# Fitting a nanobody to ribosomal protein uS15

The target is small ribosomal subunit protein uS15 from Synechococcus elongatus.

Target sequence: MSLTQARKQEIFEAYQIHPTDTGSADVQVAVLSERISRLSQHLQQNKKDFASRTGLLRLIGQRKRLLAYILKQDRDRYKALIERLGIRG

Starting nanobody, numbered sequentially along its chain: QWQLVESGGGLVQAGGSLRLSCTASGFTFSNLAMGWYRQTAGNEREWVAFIVTTGILNYADSVKGRFTISRDNAKNTVYLQMNSLKPEDTAVYYCAASDVSGPGGWHWGQGTPVTVSS

Backbone model:
């Protein structure tokens, strides 16, 4: 399935990813996954840090949107990426 | 103050090899996700490869099987070994880094030009 032009423009502006360069999306997902992991670990030790909890939710949302973009571009690449990074779903 | 310094670029004939290096300073290197991008005149930067702090890595389809990314945390350096070079690989190659424990964002080196002659 192809993305709409408006959706492609939104992804470019939010993430600086050209519509034909899904590899930049892959690297951003990998980086977000490491940031999510470290922030989750921090929150296990600091459960009342509500600002960091809000930040974690924002990072998870960002990763979800990038994964949706990758899935629409190439289903096999999406599957390989989530397996490589250990992302369930 | 941080720095990313690329080296190893140059002129090479098609079929040849080059090894690019990027040395990082002013970071905690074990927190850096690292990558290589390249740019030809009049075009946007194209992702080439990444390697994250745990060693998970991947490559653009156009270079898979020919290029190898690796890191040496003791030397604060990431490498790109480029084999079986083609004229299409001619570009300025940029090292990129993101501190996964920091506020986010990407840091870029100055670029190292690579020319592959036919």
């Amino acid at each position: 399935m192809s993305l709409t032009q408006a959706r492609k423009q939104e992804i470019f502006e939010a993430y600086q990813i050209h519509p034909t360069d899904t590899g930049s999306a892959d690297v951003q997902v990998a980086v977000l996954s490491e940031r999510i992991s470290r922030l989750s670990q921090h929150l296990q030790q600091n459960k009342k840090d509500f600002a960091s909890r809000t930040g974690l939710l924002r990072l998870i949302g960002q990763r979800k949107r990038l994964l949706a973009y990758i899935l629409k571009q190439d289903r096999d690449r999406y599957k390989a990426l989530i397996e490589r990074l250990g992302i369930r779903g | 103050q941080w720095q990313l310094v690329e080296s190893g670029g140059g002129l090479v004939q098609a079929g040849g090899s080059l090894r690019l290096s990027c040395t990082a300073s002013g970071f905690t290197f074990s927190n850096l996700a690292m990558g290589w991008y390249r740019q030809t005149a009049g075009n946007e930067r194209e992702w080439v490869a990444f390697i994250v702090t745990t060693g998970i890595l991947n490559y653009a389809d156009s270079v898979k099987g020919r290029f190898t990314i690796s890191r040496d945390n003791a030397k604060n350096t990431v490498y790109l070994q480029m084999n079986s070079l083609k004229p299409e690989d001619t570009a300025v190659y940029y090292c990129a880094a993101s501190d996964v424990s920091g506020p986010g964002g990407w840091h870029w080196g100055q670029g190292t030009p690579v020319t592959v002659s036919s």

All structures and binding outcomes here are computer predictions, not measurements.

## CDR2 and the target's helices

The binder's Val52, in CDR2, rests against the target's Ala30 and Glu34. What does the swap V52Y do?

Result: It comes out far behind in the prediction, with no reliable bound arrangement. The tyrosine ring probably needs more room than this site offers.

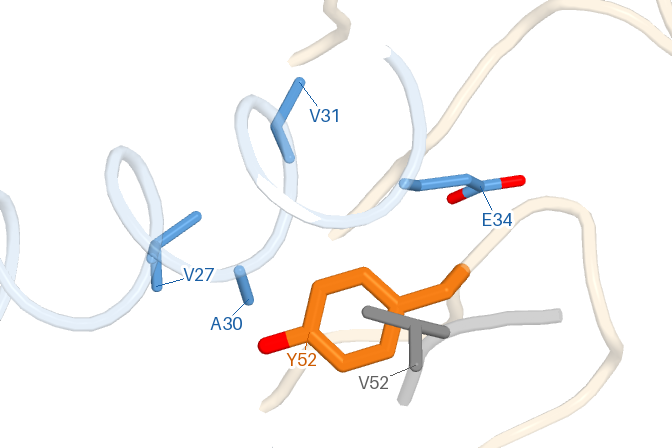
V52Y, with the old side chain gray, the new one orange, and target residues Val27, Ala30, Val31 and Glu34 blue. Each close-up shows one of several predicted models, with close polar atoms joined by dashes; some don't hold up in repeat predictions, and the text doesn't count them.

Further along CDR2, Ile56 lies against the target's Arg84 and Leu85. How does I56R fare?

Result: The prediction puts it far behind and cannot place the binder with confidence. A positive charge beside target Arg84 is a likely cause.

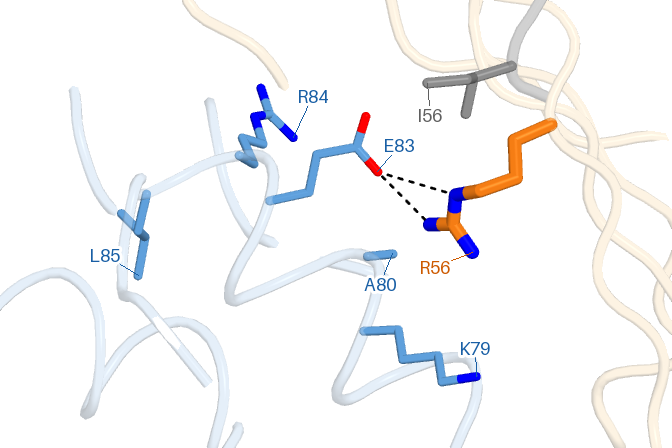
I56R with target Lys79, Ala80, Glu83, Arg84 and Leu85.

## Around the target's arginines

In CDR3, the binder's Ser98 only grazes target Val31. What happens with S98V?

Result: This step comes out ahead in the prediction and becomes the parent sequence, on which further swaps are made. Val98 packs against target Val31, plausibly a better match of nonpolar surfaces. Elsewhere, binder Phe50 trades target Asp26 and Ala30 for Val31, while binder Thr54 and Asn58 gain hydrogen bonds to target Glu34 and Arg84, respectively.

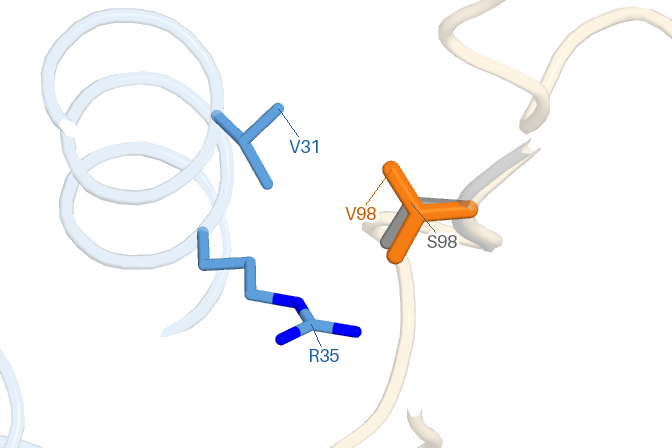
S98V with target Val31 and Arg35, the old binder laid onto the new pose.

Ser101 of CDR3 now just brushes the target's Arg38. Where does S101Y land?

Result: Far behind in the prediction, without a dependable pose. The loop may not accommodate so large a ring.

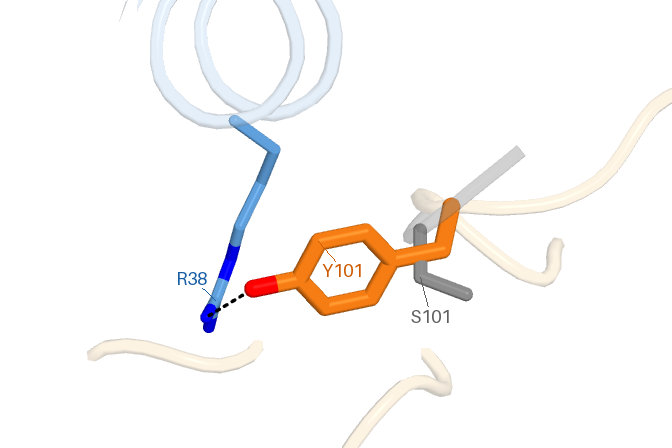
S101Y with target Arg38.

The binder's Asn58, in CDR2, hydrogen-bonds to target Arg84. What comes of N58L?

Result: The variant moves ahead in the prediction, and N58L joins the parent sequence. Leu58 gives up that bond and lies against target Val27, while binder Thr54 loses a hydrogen bond to target Glu34. Nonpolar contact may be worth more here than the polar link.

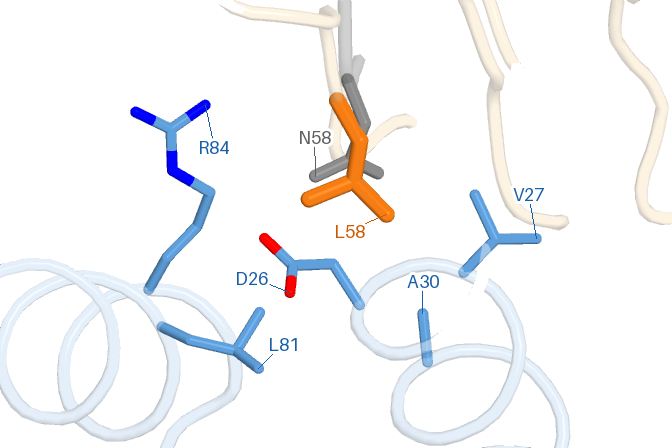
N58L with target Asp26, Val27, Ala30, Leu81 and Arg84.

Gly102 of CDR3 makes a backbone hydrogen bond with target Arg35. How does the binder take G102Y?

Result: It falls far behind in the prediction, and no convincing complex forms. The loop may depend on a backbone turn that glycine adopts easily.

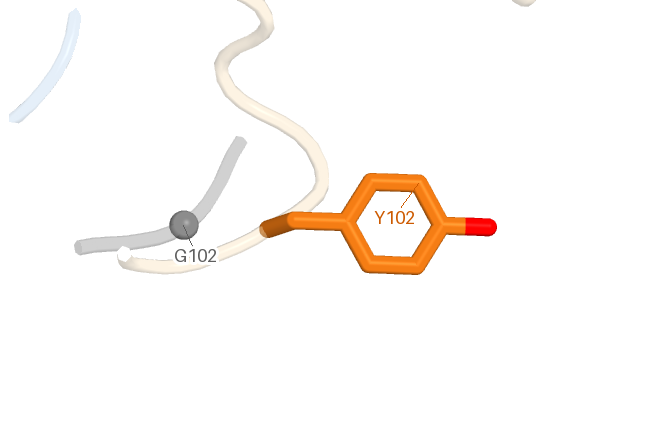
G102Y laid onto the earlier design's pose, with no target residue near enough to draw.

In CDR2, Thr53 touches target Glu34, hydrogen-bonds to it through backbone and side chain, and also bonds to target Arg38. What does T53E do?

Result: The swap ends far behind in the prediction. Glu53 forms a salt bridge with target Arg38 but sits close to the negative Glu34, and that repulsion probably outweighs the gain.

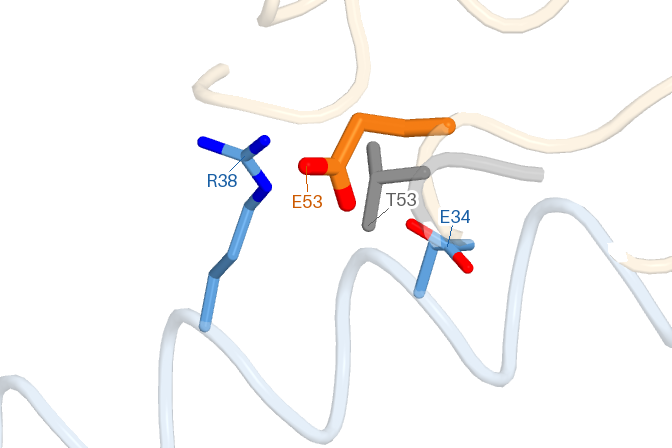
T53E with target Glu34 and Arg38.

The binder's Asp99, in CDR3, scarcely reaches target Arg35. What follows from lengthening it with D99E?

Result: This step comes out behind in the prediction. Glu99 still hardly touches target Arg35, whose backbone bond with binder Gly104 shifts to Pro103. Binder Thr54 and Ser101 gain hydrogen bonds, so the contacts do not explain the drop.

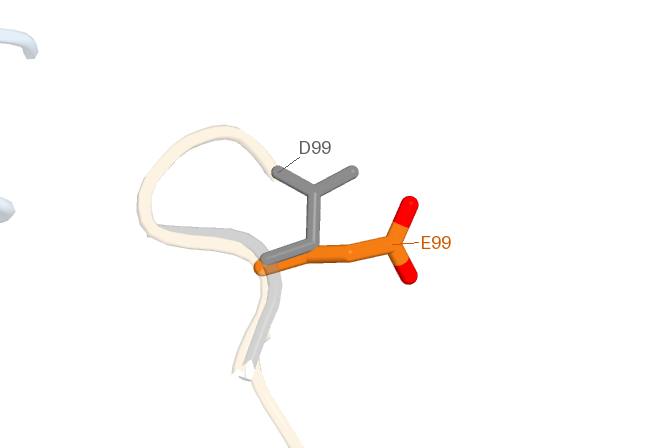
D99E, the old binder laid onto the new pose, with no target residue near enough to draw.

## The target's Val27, Val31 and their neighbors

Phe50 of CDR2 covers the target's Val27 and Val31. How does F50K compare?

Result: It trails far behind in the prediction. The binder takes a different pose, in which Lys50 forms a salt bridge with target Glu13 and hydrogen-bonds to that residue's backbone and to target Gln16. A charge presumably suits the nonpolar valines poorly.

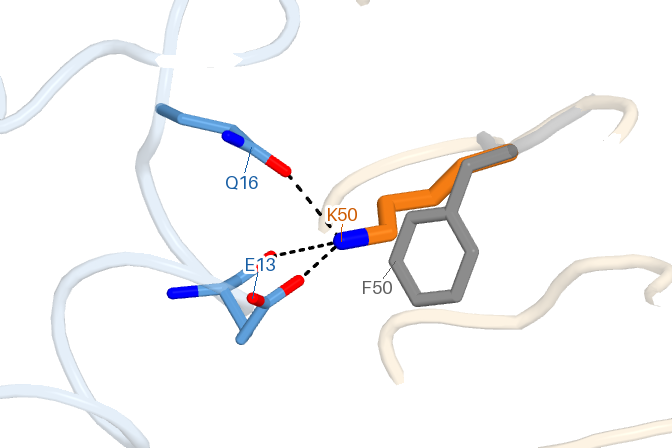
F50K with target Glu13 and Gln16, the old binder laid onto the new pose.

In CDR1, Ala33 makes only glancing contact with target Val31 and Glu34. What does A33L bring?

Result: The prediction places it behind. Leu33 packs against both, but target Glu34 loses its contact with binder Val52 and its backbone bonds with binder Thr53 and Thr54. The added bulk seems to push CDR2 away.

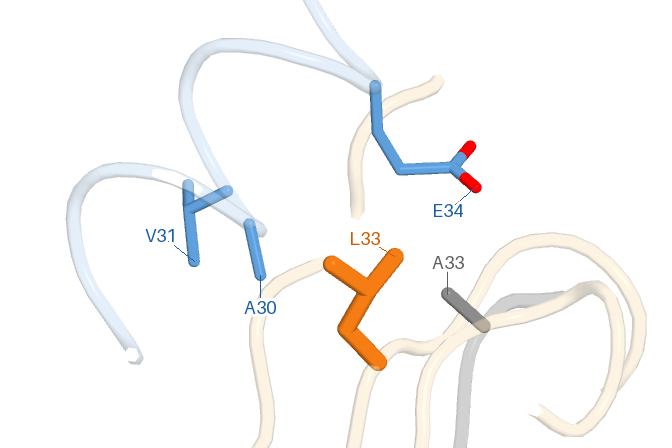
A33L with target Ala30, Val31 and Glu34.

The binder's Val100, in CDR3, leans on target Glu34 and Arg38. What about V100L?

Result: It comes out about level in the prediction and is not kept. Leu100 retains both contacts and also reaches target Arg35, apparently to little effect.

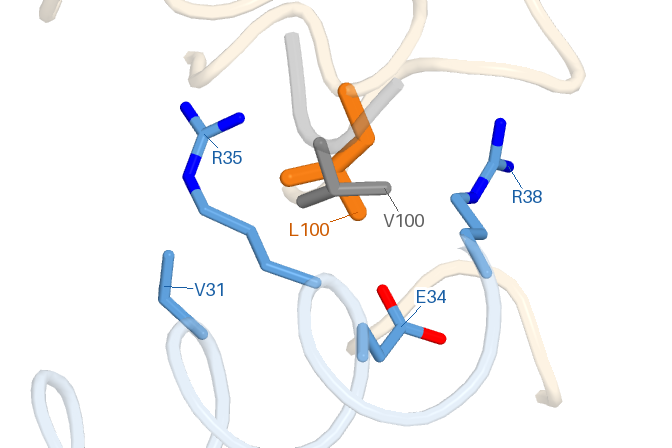
V100L with target Val31, Glu34, Arg35 and Arg38.

Binder Phe50 still sits on target Val27 and Val31. What happens with the nonpolar swap F50M?

Result: Methionine comes out behind in the prediction. Met50 touches only target Val27, and binder Leu58 moves from that valine to target Arg84. The broad ring probably spans the patch better than a flexible chain.

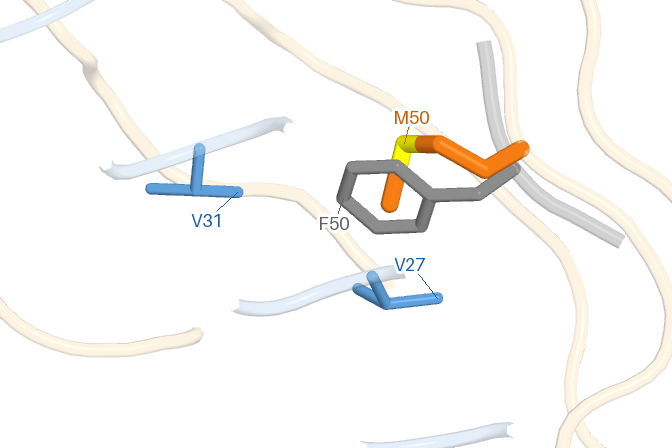
F50M with target Val27 and Val31.

Trp106 of CDR3 lies against target Val27 and Gln28. How does W106Q fare?

Result: The variant drops behind in the prediction. Gln106 finds no lasting contact, and binder Leu57 loses a backbone bond with target Arg84. The smaller, polar side chain likely cannot replace the ring's packing.

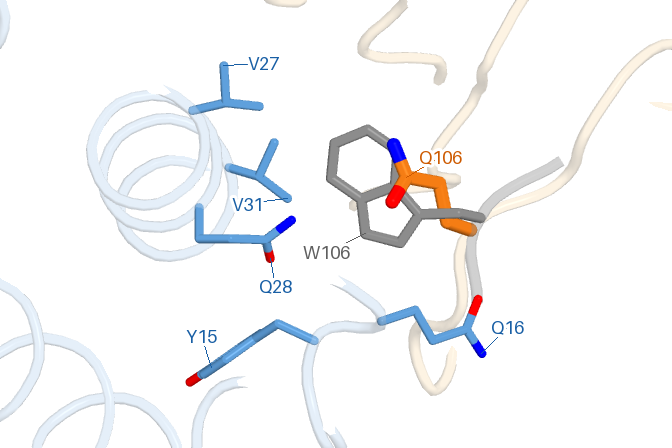
W106Q with target Tyr15, Gln16, Val27, Gln28 and Val31.

## Beside the target's Arg38

Binder Val100 touches both the acidic Glu34 and the basic Arg38 of the target. What does V100E do?

Result: It lands far behind in the prediction. Glu100 keeps both contacts and forms a salt bridge with target Arg38, but brings its charge near Glu34. As with T53E, repulsion is the likely cost. Binder Phe50 and Thr53 also lose some packing.

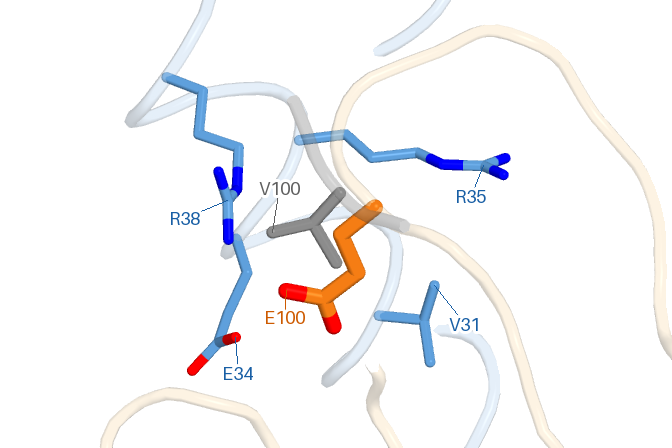
V100E with target Val31, Glu34, Arg35 and Arg38.

In CDR1, Asn31 hydrogen-bonds to target Arg38. Where does N31D leave the design?

Result: Roughly even in the prediction, so the parent sequence keeps Asn31. Asp31 makes a salt bridge with target Arg38, and CDR3 rearranges its bonds to target Arg35. The bridge may add little over the hydrogen bond it replaces.

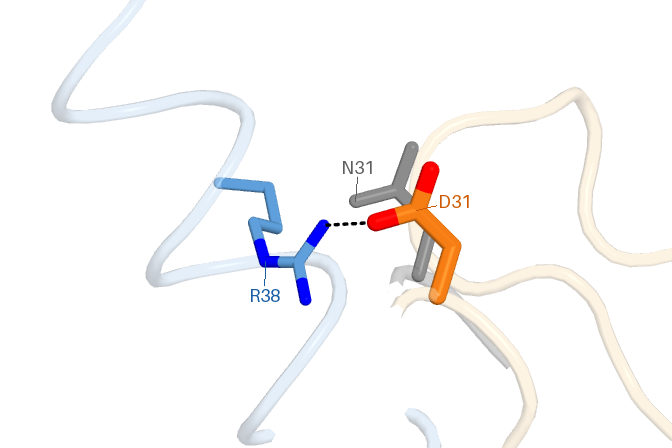
N31D with target Arg38.

Binder Val100 remains against target Glu34 and Arg38. What comes of V100W?

Result: This step finishes far behind in the prediction, with no trustworthy pose. Since leucine is tolerated, tryptophan is probably too large.

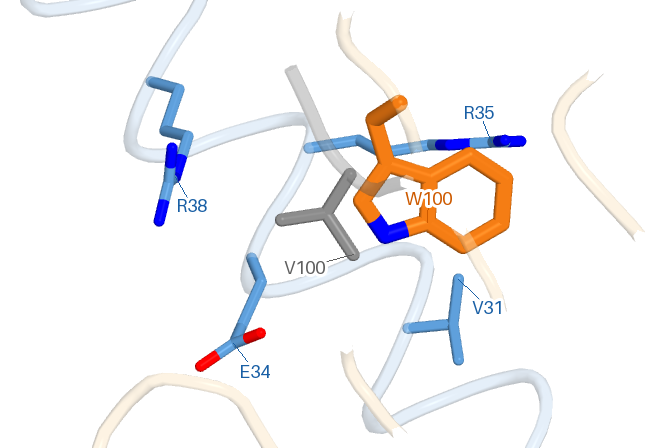
V100W laid onto the earlier design's pose, with target Val31, Glu34, Arg35 and Arg38.

## Facing the target's Arg84 and Glu34

Leu57 of CDR2 makes a backbone hydrogen bond with target Arg84. How does L57T compare?

Result: It comes out ahead in the prediction and enters the parent sequence. Thr57 keeps the same bond, while binder Leu58 loses contact with target Val27. These contacts leave the gain unexplained.

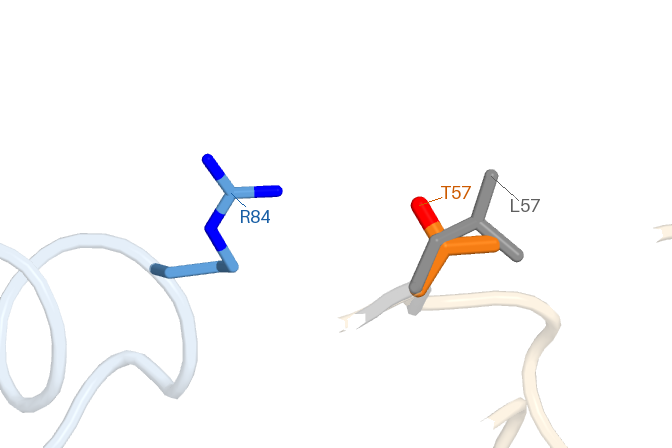
L57T with target Arg84.

Binder Ala33 still only skims target Val31 and Glu34. What happens with A33F?

Result: The prediction leaves it far behind. Phe33 presses on target Ala30, Val31 and Glu34, but binder Val52 loses its packing on that glutamate, and binder Ser30 and Thr53 lose backbone bonds to the target. As with leucine, bulk here seems to displace the neighbors.

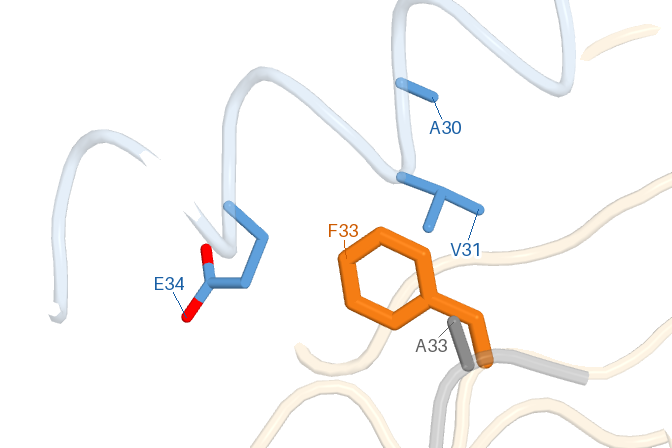
A33F with target Ala30, Val31 and Glu34.

The binder's Ile56 now rests on target Arg84. What does I56A do?

Result: The two designs are about level in the prediction, and Ile56 stays. Ala56 hardly reaches target Arg84, while binder Leu58 picks up target Asp26 and Leu81, perhaps compensating. This suggests that I56R suffers from what arginine adds more than from the loss of isoleucine.

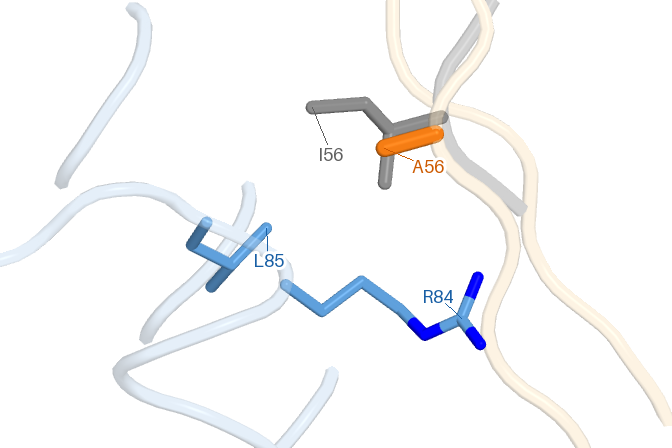
I56A with target Arg84 and Leu85.

## The whole interface

The best design carries L57T, N58L and S98V, and comes out far ahead of the starting nanobody in the prediction, with a confidently modelled interface.

Final sequence: QWQLVESGGGLVQAGGSLRLSCTASGFTFSNLAMGWYRQTAGNEREWVAFIVTTGITLYADSVKGRFTISRDNAKNTVYLQMNSLKPEDTAVYYCAAVDVSGPGGWHWGQGTPVTVSS

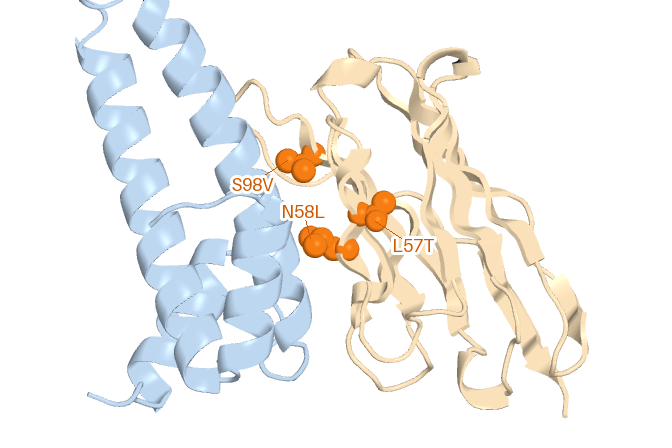
The final complex, with the target pale blue, the binder pale orange, and side chains that differ from the start as orange spheres.

The predictions favor nonpolar cover over the target's Val27 and Val31, supplied by the binder's aromatic Phe50, Trp106 and framework Trp47, together with Val98. They also prefer threonine at binder position 57 and leucine at 58, although the final contacts do not show why.

Around target Glu34, they favor compact binder residues: Ala33 leaves room, Val52 packs, and Thr53 and Thr54 provide hydrogen bonds. Binder position 100 suits a modest nonpolar side chain, valine or leucine. The target's arginines are held largely by hydrogen bonds: Arg35 by the backbone of binder Asp99, Gly102 and Gly104, Arg38 by binder Ser30 and Asn31, and Arg84 by the backbone of binder Thr57.

On the binder, the predictions disfavor added bulk at 33, large rings at 52 and 100 to 102, arginine at 56, glutamate at 99, and loss of the rings at 50 and 106. They also count against glutamate at 53 or 100, where a salt bridge to target Arg38 comes with a like charge beside target Glu34.